The target was the bacterial ribonuclease VapC: MSWLLDTNVLSEPHQRTPNRKVMDWLDAQPEAEMFVCAITLGELQSGAARLPEGPKRRRLLNWLNNDLRQRFAGRILPVDERVSLAWGNLLAANWRQPLPTVDSLIAATALAHGLTLATRNTQDMARTGASLFNPWEE

The starting binder was a nanobody, numbered here sequentially along its chain: EVQLVESGGGLVQPGGSLRLSCTASGMTLFIIGMGWYRQAPGNQRELAATIENFRNTKYADSVKGRFTISRDKNTVYLQMNSLKPEDTAVYYCHLSRLGGGLDEVDYWGQGTQVTVSS

The site was mostly helical. The nanobody's CDR1 lay against target P13, M23, L26, D27, E31, M34, W63 and F72, while CDR2 met the stretch from N62 to R71. CDR3 ran between target P13 to Q15 and a helix bearing K56, R59 and L60. All structures and outcomes described here were computed, with each model judged at its interface, and none was measured.

The first design was G33A, at a CDR1 glycine with no steady target contact. It scored below the parent sequence. The alanine found no partner either, while binder I32 lost its packing on target W63 and binder G100 its backbone hydrogen bond to P13. The added methyl may have disturbed the loops indirectly.

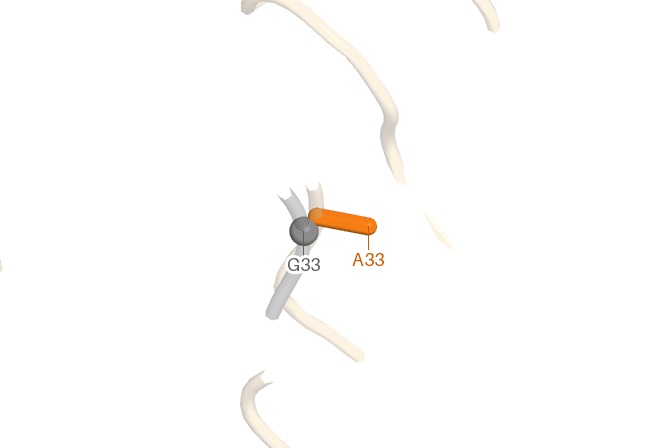
G33A, with no target residue near enough to draw; close-ups show old side chains in gray, new ones in orange and target residues in blue. In every panel, a dashed line is a polar contact in that particular model; the text follows the consensus of the predictions, so the two can differ.

L29F/L102G changed two leucines. Binder L29 packed against target E31, M34 and F72, and L102 against H14, K56 and L60; their backbones hydrogen-bonded to W63 and R59, respectively. Predicted affinity fell sharply, and the complex could not be modelled reliably. Crowding at 29, lost hydrophobic surface at 102, or both could have been responsible.

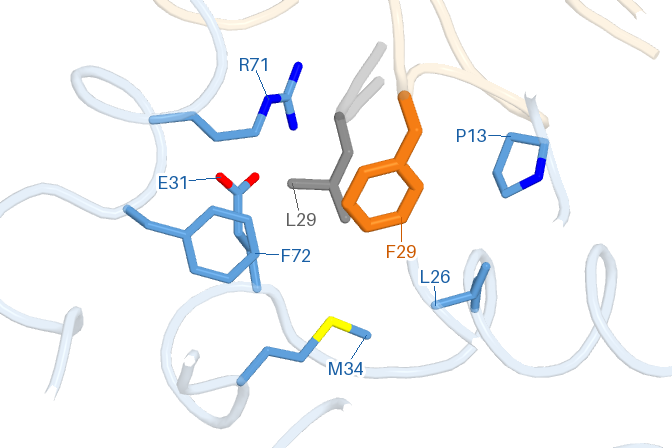
L29F among target P13, L26, E31, M34, R71 and F72.

T28Q replaced a CDR1 threonine that hydrogen-bonded to target R71. This design underperformed in silico, and its placement was uncertain. Glutamine can also form hydrogen bonds, but its longer, more flexible chain may have fitted the space less well.

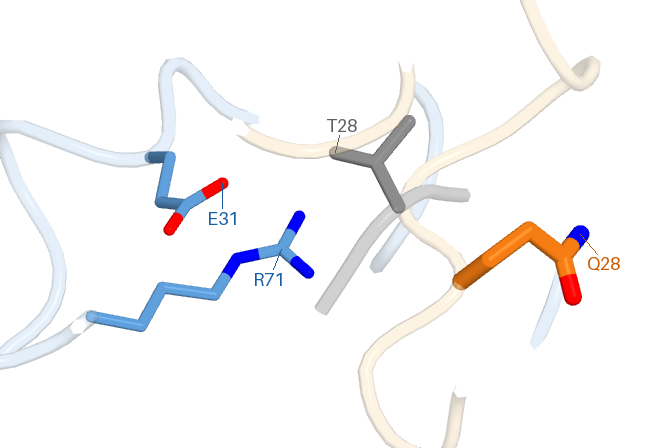
T28Q beside target E31 and R71.

Next came M27E. The binder's methionine rested on target M23, L26 and D27, with a backbone hydrogen bond to D27. The result was a large predicted loss, with no dependable binding geometry. A carboxylate would probably be unwelcome on a partly hydrophobic patch next to an aspartate.

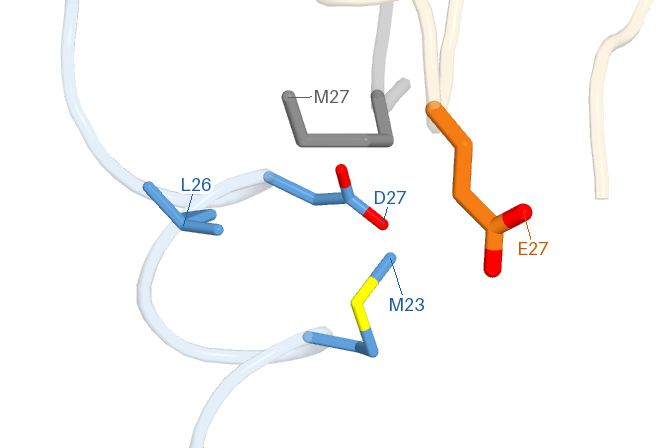
M27E with target M23, L26 and D27.

G100T added a side chain in CDR3, where the glycine's backbone bonded to that of target P13. Predicted binding was weaker, and the model did not settle on a clear arrangement. Threonine, branched close to the main chain, may have hindered the loop's close approach.

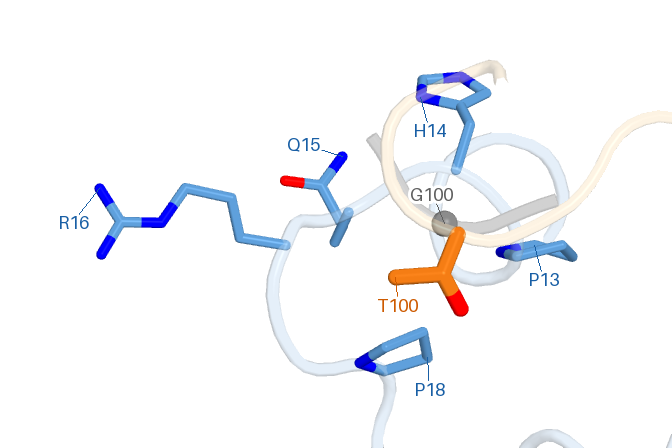
G100T near target P13, H14, Q15, R16 and P18.

E104V changed a CDR3 glutamate that only grazed target R59. It outperformed the starting nanobody in silico and became the parent sequence. The valine packed against R59, although the salt bridge from binder R71 to target D67 disappeared. Arginine has a hydrocarbon stem as well as a charged tip, and a compact nonpolar neighbour plausibly made better use of it than glutamate had made of the charge.

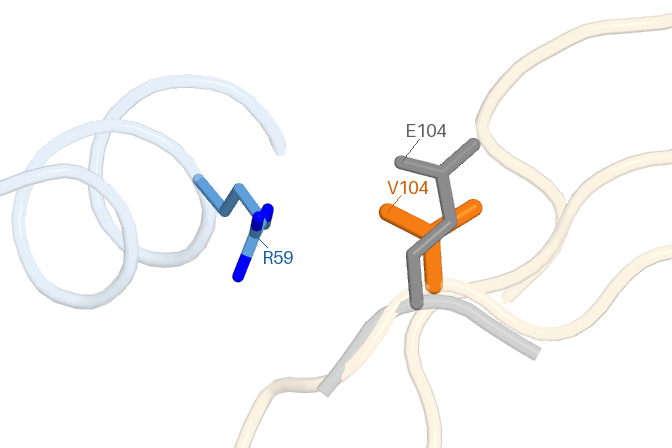
E104V beside target R59.

In G26Q/T28S, the binder's glycine had barely reached target D27, and its threonine made a backbone hydrogen bond to target R71. The pair scored far below the parent sequence. Q26 packed on D27, and S28 kept the backbone bond and added another to the same arginine, but binder N74 lost its bond to that residue. These contacts did not explain so large a drop, and neither change could be blamed alone.

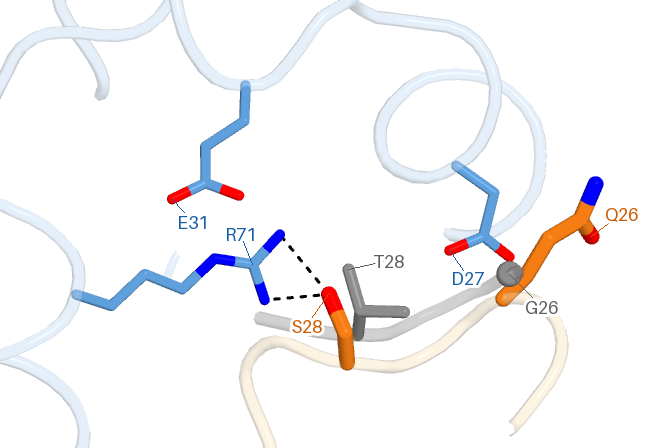
G26Q/T28S with target D27, E31 and R71.

V104T placed a hydroxyl on the side chain that packed against target R59. Predicted affinity fell. Threonine still touched R59, and the salt bridge from binder R71 to target D67 returned. Because valine and threonine have nearly the same shape, the comparison suggested that nonpolar character mattered here.

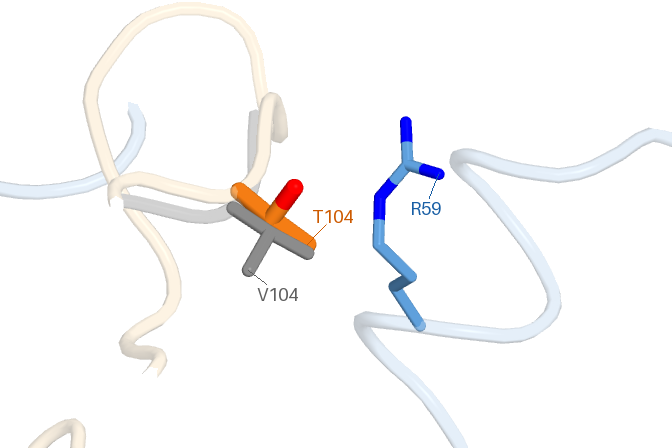
V104T beside target R59.

L98V shortened a CDR3 leucine nestled among target H14, R59, L60 and W63. The design underperformed badly in silico and yielded no trustworthy complex. Valine is also hydrophobic, but it probably lacked the reach to fill the space between these residues.

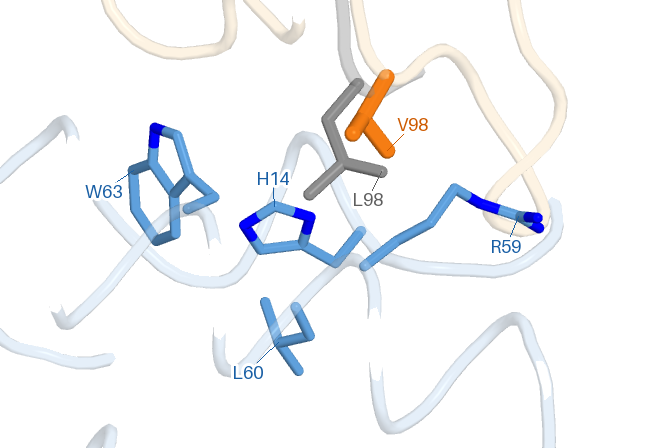
L98V among target H14, R59, L60 and W63.

M27I altered the binder's methionine, which in the current parent sequence packed on target M23 and D27 and kept its backbone bond to D27. This brought a predicted loss. Isoleucine only brushed the two residues and lacked the hydrogen bond, although the salt bridge to target D67 re-formed. A shorter, branched chain seemed less able to follow this surface.

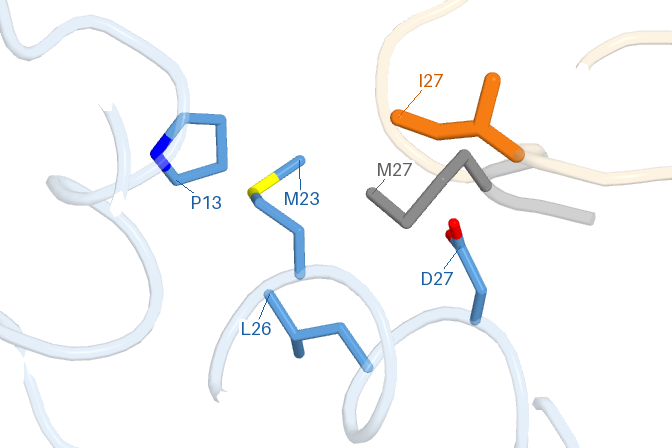
M27I near target P13, M23, L26 and D27.

M27F offered an aromatic ring to the same M23 and D27 patch of the target. It scored below the parent sequence. Yet phenylalanine kept the methionine's contacts and also reached P13 and L26, while target D67 regained its salt bridge and packing from binder F54. The contacts did not account for the outcome, a reminder that touching more residues need not mean fitting better.

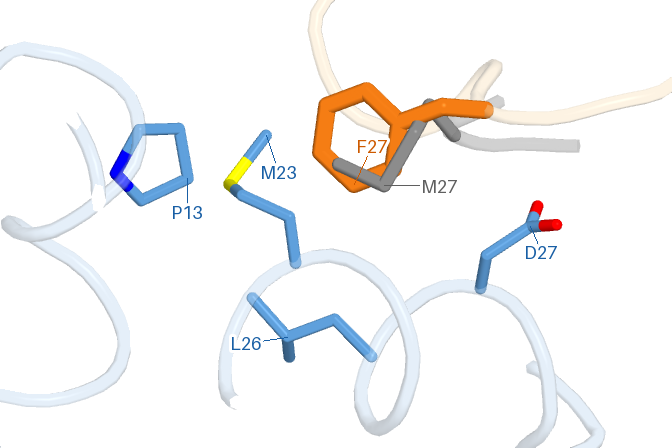
M27F near target P13, M23, L26 and D27.

M27Y/L98T changed both that methionine and the leucine held by target H14, R59, L60 and W63. Predicted binding was much weaker, and the nanobody's position was poorly defined. Each change resembled an earlier one, a ring at 27 and a short branched chain at 98, so either could have contributed.

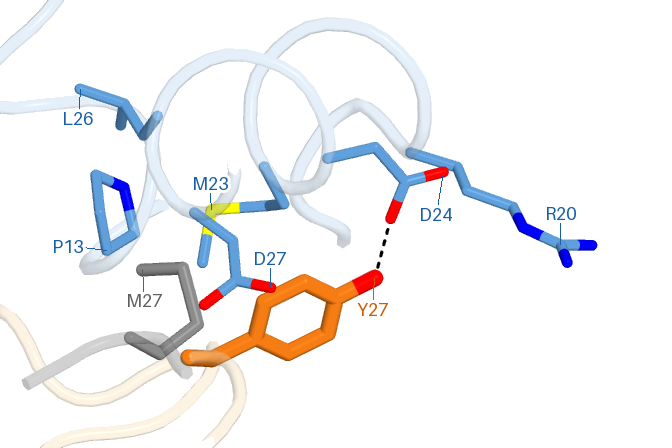
M27Y with target P13, R20, M23, D24, L26 and D27.

L29Y enlarged the CDR1 leucine that now packed on target E31 and F72 and bonded through its backbone to W63. Predicted affinity dropped steeply, with no reliable model of the interface. Since this change stood alone, it gave clearer evidence than the earlier phenylalanine design that an aromatic ring might be too bulky here.

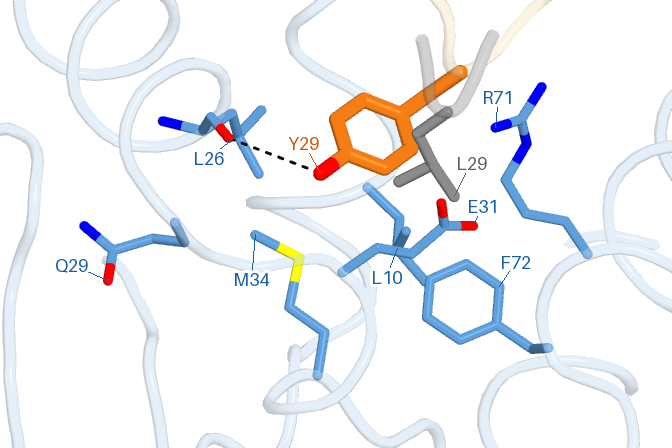
L29Y among target L10, L26, Q29, E31, M34, R71 and F72.

F30Y/T57K combined a change in CDR1 with one in CDR2. Binder F30 packed against target P13, H14, L26 and W63, whereas T57 had no steady contact. The design scored above the parent sequence, and both changes were carried forward. Y30 gave up L26 but kept the other three partners and hydrogen-bonded to the backbone of target L10, while binder M27 gained packing on P13. K57 made no steady contact. Anchoring the ring through its hydroxyl was a plausible source of the gain, but the two changes were not tested separately.

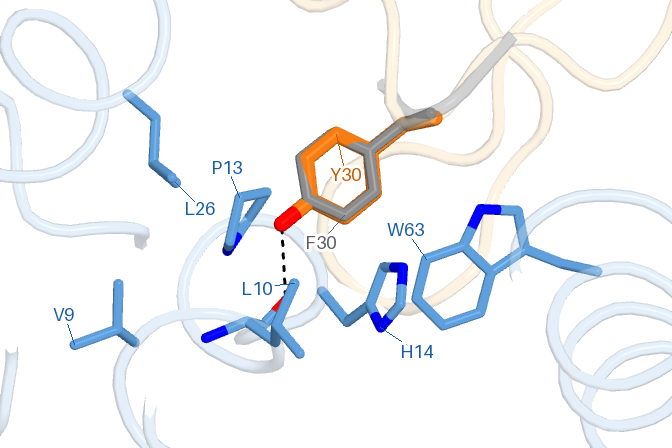
F30Y among target V9, L10, P13, H14, L26 and W63.

Y30Q exchanged that tyrosine, with its bond to target L10 and its packing on P13, H14 and W63, for glutamine. A large predicted loss followed. Glutamine touched the same three residues but made no bond to L10. A flexible amide was probably a poor substitute for a broad ring against proline, histidine and tryptophan.

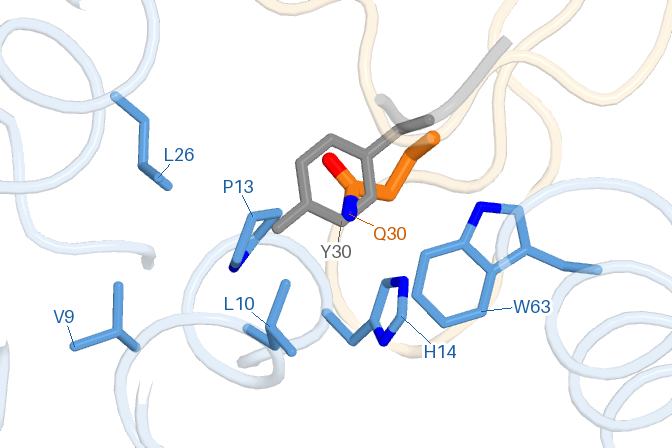
Y30Q among target V9, L10, P13, H14, L26 and W63.

G101D changed a CDR3 glycine whose backbone hydrogen-bonded to the backbones of target H14 and Q15, and also to K56. Predicted affinity rose, and the change was kept. Aspartate preserved those bonds, packed against R16 and formed a salt bridge with K56, which binder D103 gave up. Elsewhere, binder E1 gained a backbone hydrogen bond to target D27, and binder M27 packed on it again. The acid likely suited its two basic neighbours while leaving the backbone pairing intact.

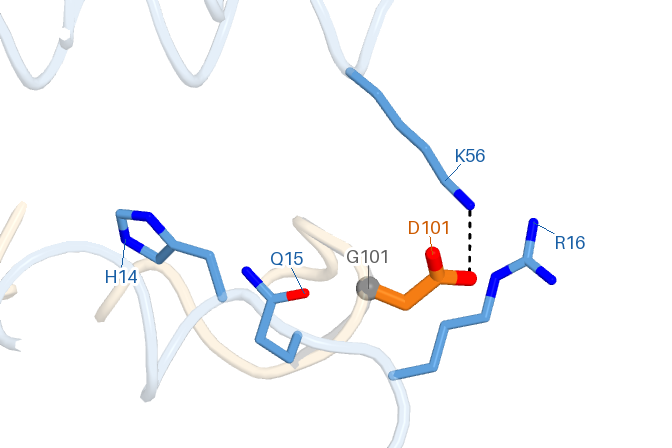
G101D with target H14, Q15, R16 and K56.

The best design overall was therefore F30Y/T57K/G101D/E104V, which far outperformed the starting nanobody in silico and had a confidently predicted interface: EVQLVESGGGLVQPGGSLRLSCTASGMTLYIIGMGWYRQAPGNQRELAATIENFRNKKYADSVKGRFTISRDKNTVYLQMNSLKPEDTAVYYCHLSRLGGDLDVVDYWGQGTQVTVSS

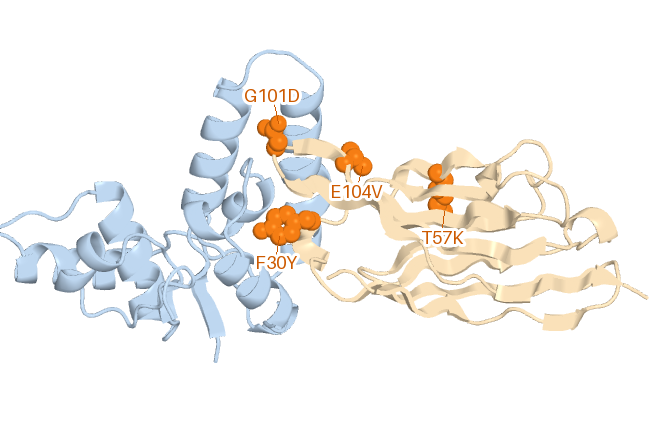
The final complex, with the target in pale blue, the binder in pale orange and side chains that differ from the start as orange spheres.

Against this target, the predictions favored an interface carried by closely fitted hydrophobic side chains in CDR1 and CDR3. They favored flexible methionine at binder position 27 against target M23 and D27, leucine at 29 against E31, M34 and F72, and full-length leucine at 98 against H14, R59, L60 and W63. Position 30 suited an aromatic ring on P13, H14 and W63, with tyrosine also reaching the L10 backbone. Acidic D101 suited target K56 and R16, and nonpolar V104 suited R59. The best model also retained binder T28 and L102, along with the CDR3 backbone bonds to target P13, H14 and Q15.

The predictions argued against acidic, branched or aromatic replacements at binder position 27, a longer chain at 28, rings at 29, losing the ring at 30, shortening 98 and polar residues at 104. They also favored leaving glycine at 33 and 100, even though the glycine at 101 had room for a well-matched charge.